# Substitutions in a minibinder against an IS3 family transposase

The target is an IS3 family transposase from Allomuricauda.

Target sequence: MSKQKREYTMEFKQKAVELSHARGNAAEVCRELGLNPSVLGRWRRETRIVRANRLFAKRKRKFRVTTDSRHDYPIAPNILDRDFTVHRKNQVWVSDMTRIRTGEGWMYLTVIMDPFQRKVVGRSMGKTLGTADTIIPAWKMAIRSNNTTDRLIFHSDRNSQYASYEFADILKEHNGPVVQSMSRKGNCWDKAVAESFFKSLKVEWVYHQNYSFRSEAELSIFEWIETWYNRSRTHSTLDYKTIEEFENEMYNQKSEASEA

Starting binder sequence: SSLREIARQAGDSIFGLHRRGMSYREALRLVRLLVRAVKKNPSPEDVEEVERLVRRLVAALREGDFREGMRILEELGRVLERIVSQ

This is the structural model for those sequences.
Amino acid sequence: MSKQKREYTMEFKQKAVELSHARGNAAEVCRELGLNPSVLGRWRRETRIVRANRLFAKRKRKFRVTTDSRHDYPIAPNILDRDFTVHRKNQVWVSDMTRIRTGEGWMYLTVIMDPFQRKVVGRSMGKTLGTADTIIPAWKMAIRSNNTTDRLIFHSDRNSQYASYEFADILKEHNGPVVQSMSRKGNCWDKAVAESFFKSLKVEWVYHQNYSFRSEAELSIFEWIETWYNRSRTHSTLDYKTIEEFENEMYNQKSEASEA
Amino acid sequence: SSLREIARQAGDSIFGLHRRGMSYREALRLVRLLVRAVKKNPSPEDVEEVERLVRRLVAALREGDFREGMRILEELGRVLERIVSQ
């Protein structure tokens, strides 16, 4: 009987150690990343990560939902249900927003996620809750890097940013059929995808930071999304694969099928 | 107040250069170095040097001269490192 051995990059090891110090609970980090506690313990002893005066050793904070969904725009129907199954990337995108505290005031982080591989495909941070500062830049990013010529369901809550005529016009003008779907407060499907992401971001990272400038927050969060969450972080929902590993497996399966 | 505003402009410029190929890690390191330098309450001479470099950086980026912007940023990084180590 052979053991399956996983090789970890130095970047992964350094990040895992950093997170274990920030959270103050190495066992939780191990469970979330699929690590043997003895391995993480060894890495903590071996690593030369400079702790900048223990800036990461802060109290844990609870995640809070802070959006407001009251407005006069029309509400798109909820066309996703609890049993809806996503079978490919770029079939369904989900989006949500949260706010981030900085020394210069609030910023509003918008994400668009593909629940097939749980990847963040679009993101933006802005100073206001206006549609032009939130979902529109995130949408433009997402469509630049993804094939959206097939039917796409865009799912969100009922916030005015998503329901606005400005955003609806952009979706209508998109080169590809986009069907907008909205859920009321408390729908489990939308909460499970986006809320889980924001919880990971805030509990793992943002609550342990002290952002002085908005640019500092933007860079820190985008680095966490692009280099950690989307690439190096292992995900229990993907059988402890990285998103990159999952995407590569799907590409290879498609390539083998095409050749047959 | 003036130094803080100059630092804000520098942070925005660093973010702009990130979109031209600077890594997130490098950009974040420089922004955080900038924050630390501001907190050191540097001498008037150091403030003036930082201000001159930031003005040149902003001008270079406005003109689309990203190679010069990166060169100025390297010099700014060295000045900021010196300030922080004092």

Every structure and binding outcome described here is computed rather than measured.

## Trial 1

Could V35M in the binder weaken the interaction with the target?

Prediction: Yes, it likely weakens it a great deal. V35, on the binder's second helix, rests against the target's loop residues S212 and F213. With methionine there, no reliable bound arrangement emerges. Both side chains are nonpolar, so the likely difficulty is length: methionine may need more room than this loop allows. The starting design remains the parent sequence, the best so far and the basis for the next trial.

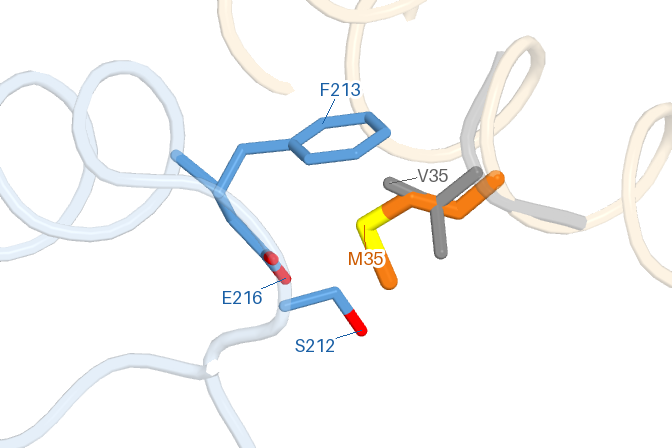
V35M near the target's S212, F213 and E216, with the old side chain in gray, the new one in orange and target residues in blue. Here and below, any dashes link polar atoms that lie close in one sampled model; a bond that most other predictions lack is treated as absent in the text.

## Trial 2

Would G11L be a gain or a loss for binding to the target?

Prediction: A large loss. G11, on the binder's first helix, only grazes the target's S215, and the leucine variant cannot be placed on the target with confidence. Glycine has no side chain, so it may be what lets this helix lie close to the target, whereas leucine could wedge the two apart. G11 stays.

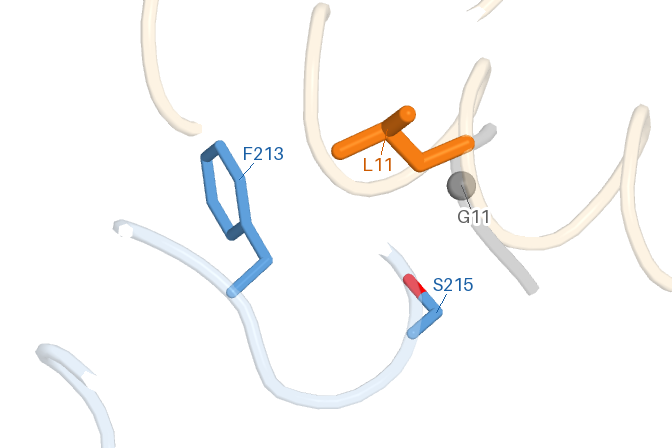
G11L beside the target's F213 and S215.

## Trial 3

What is the net effect on binding when the parent sequence is altered to give the A7L variant?

Prediction: A net loss in binding. A7, on the first helix, sits against the target's F213. Leucine makes only glancing contact with that ring, and the binder's R4 loses its own contact with it. The larger side chain seems to disturb a close fit instead of adding useful nonpolar surface. A7 is retained.

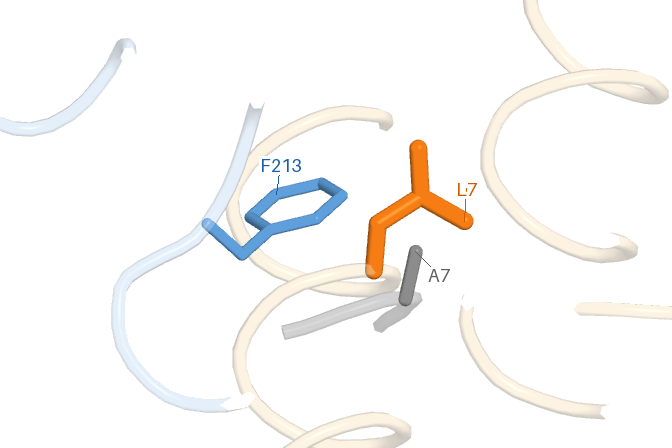
A7L next to the target's F213.

## Trial 4

What happens to binding of the target when the binder carries F15Y?

Prediction: Binding probably improves. F15, on the first helix, lies against E218, L219 and F222 of a target helix. Tyrosine keeps only the L219 contact in this model, so the contacts do not explain the gain. Its hydroxyl might suit a partly polar setting while preserving the aromatic ring, but no new hydrogen bond to the target appears. F15Y joins the parent sequence.

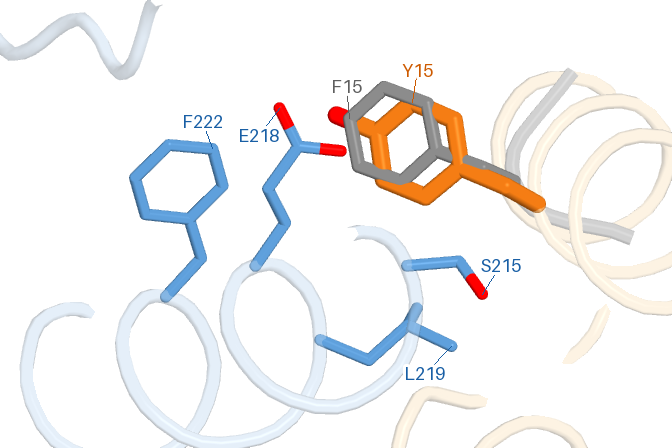
F15Y with the target's S215, E218, L219 and F222.

## Trial 5

What is the binding consequence of the R8E variant?

Prediction: Decline. The drop is steep. R8, on the first helix, touches the target's E104 and F213 and forms a salt bridge with E104. The glutamate variant yields no dependable complex. Reversing the charge probably replaces attraction to E104 with repulsion, and the shorter side chain may also cover less of F213. The parent sequence keeps R8.

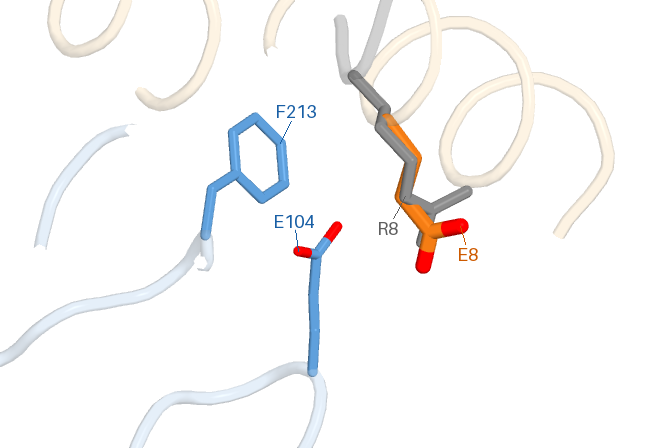
R8E near the target's E104 and F213.

## Trial 6

What is R32E likely to do to binding?

Prediction: Likely diminish it sharply. R32, on the second helix, donates a hydrogen bond to the target's Q209 and lies against the target's E216, with which it forms a salt bridge. With glutamate, the model finds no convincing way to seat the binder. A carboxylate cannot ordinarily donate that hydrogen bond and would face a like charge in E216, which plausibly accounts for the loss. The substitution is dropped.

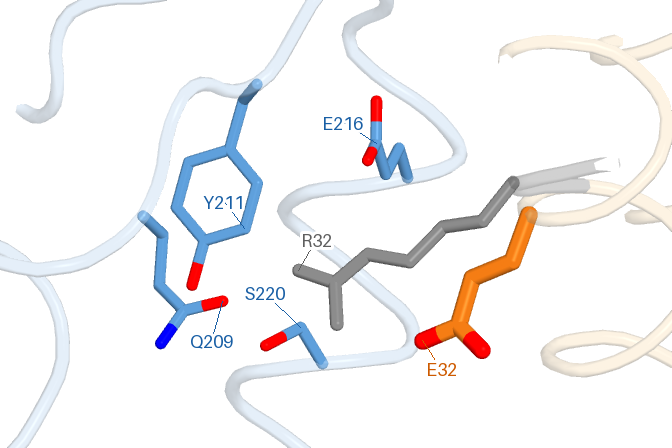
R32E among the target's Q209, Y211, E216 and S220.

## Trial 7

Could Y24H weaken the interaction with the target?

Prediction: Yes, it probably weakens it severely. Y24, on the second helix, hydrogen-bonds to the target's R123 and E226 and nestles against L219, F222, E223 and E226. The histidine variant has no trustworthy bound structure. Although histidine is also aromatic and polar, it is shorter, so it probably cannot both fill this site and reach the partners of the tyrosine hydroxyl. Y24 stays.

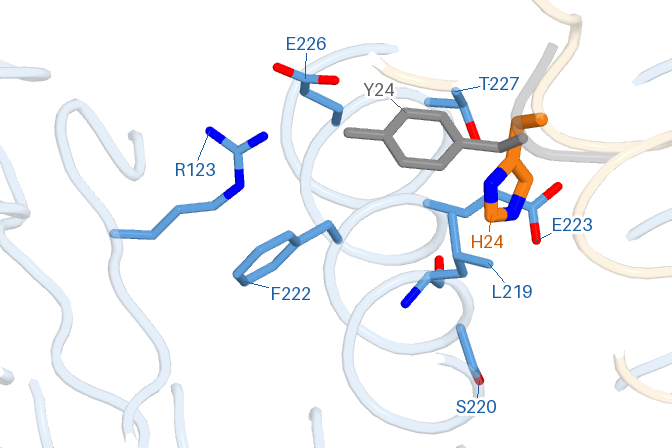
Y24H, laid onto the earlier design's pose, with the target's R123, L219, S220, F222, E223, E226 and T227.

## Trial 8

Would R19Q be a gain or a loss for binding?

Prediction: A gain. Position 19 is on the first helix, and neither arginine nor glutamine there makes lasting contact with the target. The interface contacts therefore offer no explanation. Removing a positive charge could affect the binder's own helices, but that is conjecture. R19Q is carried forward alongside F15Y.

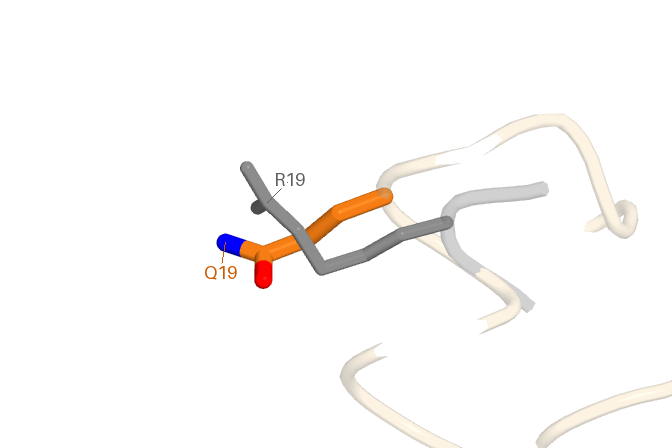
R19Q, with no target residue close enough to be drawn.

## Trial 9

What is the net effect on binding of introducing G16Q into the parent sequence?

Prediction: Essentially no net effect. G16, on the first helix, has no persistent contact with the target, and glutamine adds none. Glutamine generally favors a helix more than glycine does, yet no benefit shows here. Unlike the binder's G11, this glycine appears to have room for a side chain. The parent sequence is unchanged.

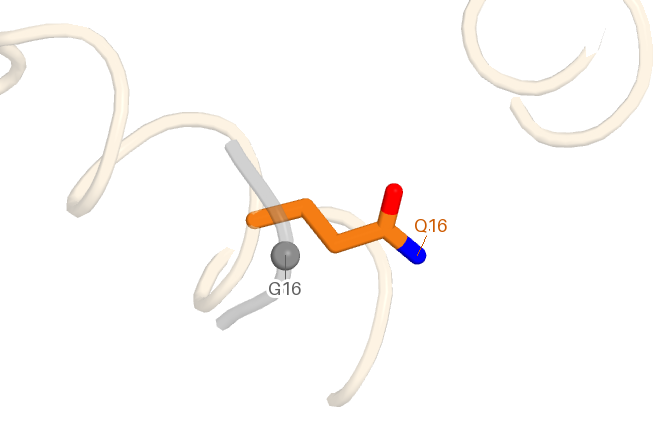
G16Q, with no target residue near enough to show.

## Trial 10

What happens to binding when the binder carries E48R?

Prediction: Binding probably stays level. E48 is on the binder's third helix, and neither it nor the arginine engages the target steadily. The contrast with R8E and R32E suggests that a charge reversal matters mainly where the side chain faces a charged partner. The substitution is not adopted.

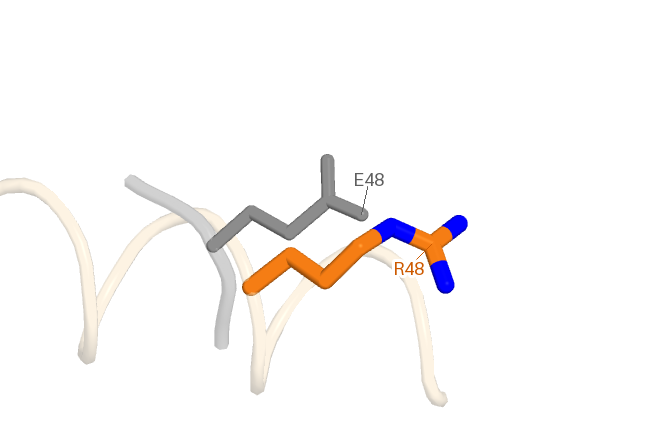
E48R, with no target residue within drawing distance.

## Trial 11

What is the binding consequence of the A37V variant?

Prediction: Improvement. Position 37 is on the second helix, but neither alanine nor valine maintains contact with the target, so the contacts leave the gain unexplained. The extra methyl groups might fill space within the binder and steady the helix that carries much of the interface. A37V joins F15Y and R19Q in the parent sequence.

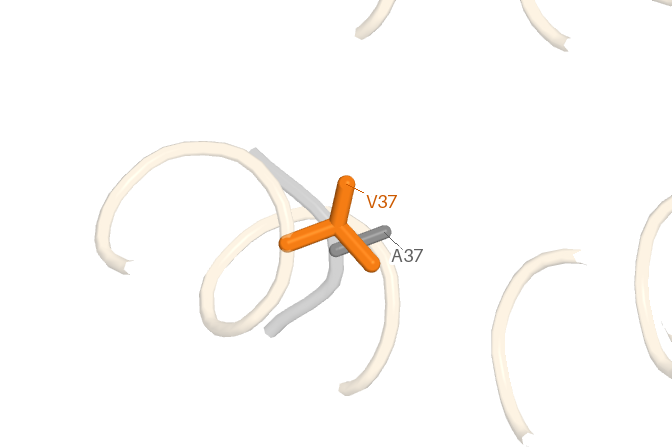
A37V, with no target residue nearby to draw.

## Trial 12

What is L73A likely to do to binding?

Prediction: Likely nothing of note. Position 73, on the binder's fourth helix, has no regular contact with the target as either leucine or alanine. Elsewhere, the binder's L28 loses its contact with the target's L219, a shift that is apparently tolerated. With no advantage to the variant, L73 is kept.

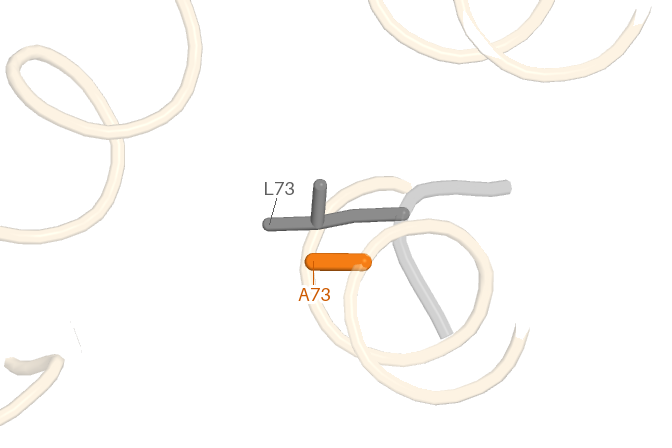
L73A, with no target residue close enough to appear.

## Trial 13

Could L28A weaken the interaction with the target?

Prediction: Yes, and probably by a wide margin. L28, on the second helix, fits against the target's E216, L219 and S220. With alanine, no credible complex is found. A lone methyl group probably leaves a gap in the middle of the interface, a much greater disturbance than losing just the L219 contact in the previous trial. The parent sequence retains L28.

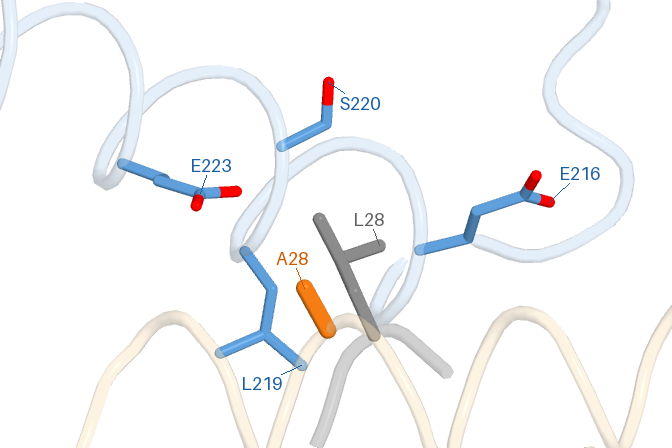
L28A facing the target's E216, L219, S220 and E223.

## Trial 14

Would R8A be a gain or a loss for binding?

Prediction: A loss. In the current parent sequence, R8 lies against the target's E104 and F213, though without the earlier salt bridge. Alanine keeps only the F213 contact, and the binder's negatively charged D12 now sits close to E104. The binder's R4 loses F213, and its Y24 loses both the hydrogen bond to R123 and the contact with L219. New contacts from the binder's H18 to the target's F222, and from Y24 to the target's T227, do not appear to compensate.

The predicted loss is milder than with R8E. This fits the idea that removing the positive charge near E104 is costly and reversing it is costlier still. R8 stays.

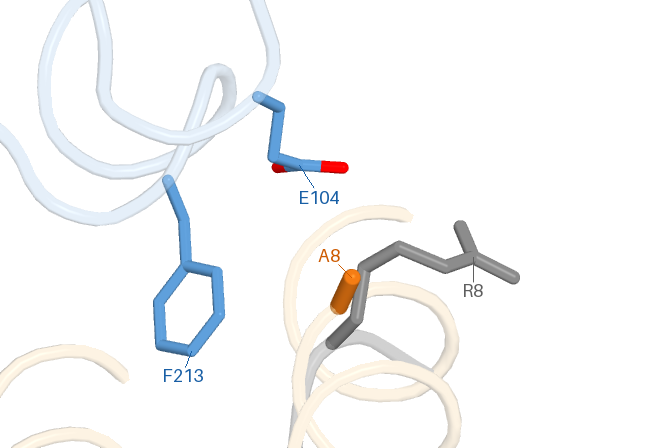
R8A near the target's E104 and F213.

## Trial 15

What is the net effect on binding when the parent sequence is altered to give the V35D variant?

Prediction: No appreciable net effect. Where V35 rests on the target's S212 and F213, aspartate keeps the F213 contact and forms a hydrogen bond to S212. That bond may offset the nonpolar surface given up. Taken with V35M, this suggests that compactness matters more here than hydrophobicity. V35 is kept.

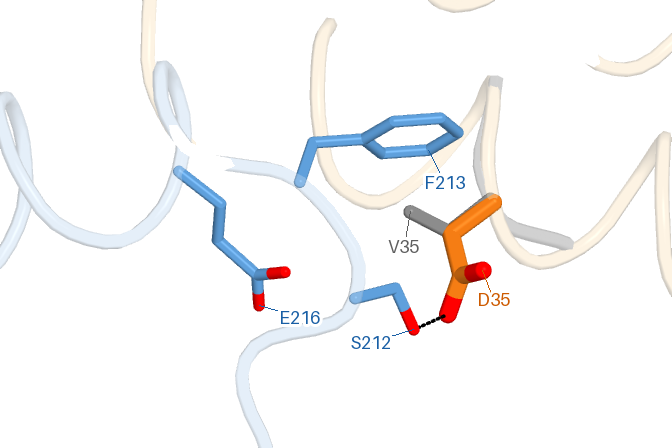
V35D with the target's S212, F213 and E216.

## The best design and what the target favors

The best design overall is F15Y/R19Q/A37V. It is predicted to bind far better than the starting design, and its interface is modelled with confidence.

Final binder sequence: SSLREIARQAGDSIYGLHQRGMSYREALRLVRLLVRVVKKNPSPEDVEEVERLVRRLVAALREGDFREGMRILEELGRVLERIVSQ

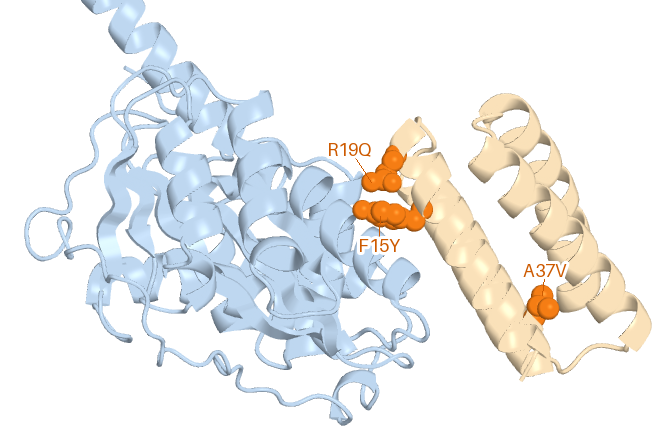
The whole final complex, with the target in pale blue, the binder in pale orange and the side chains that differ from the start as orange spheres.

The predictions favor a binder whose first two helices cover the target's helical stretch from S215 to E226 and the adjoining loop around F213. Along the target helix, they favor a tyrosine at binder position 24 that reaches R123 and E226, and a substantial nonpolar side chain such as leucine at 28. Tyrosine is preferred to phenylalanine at 15, and the binder's H18, A27 and V31 add packing that no trial tests directly. Arginines at 8 and 32 complement the target's E104 and E216, with the latter arginine also bonding to Q209.

Near the target's F213 and S215, the predictions favor small binder residues: alanine at 7, glycine at 11, and a compact valine or aspartate at 35. Away from the interface, Q19 and V37 help for reasons the contacts do not reveal, while the substitutions tried at 16, 48 and 73 make little difference. The changes predicted to hurt, and so best avoided, are added bulk at 7, 11 or 35, smaller side chains at 8, 24 or 28, and negative charge at 8 or 32.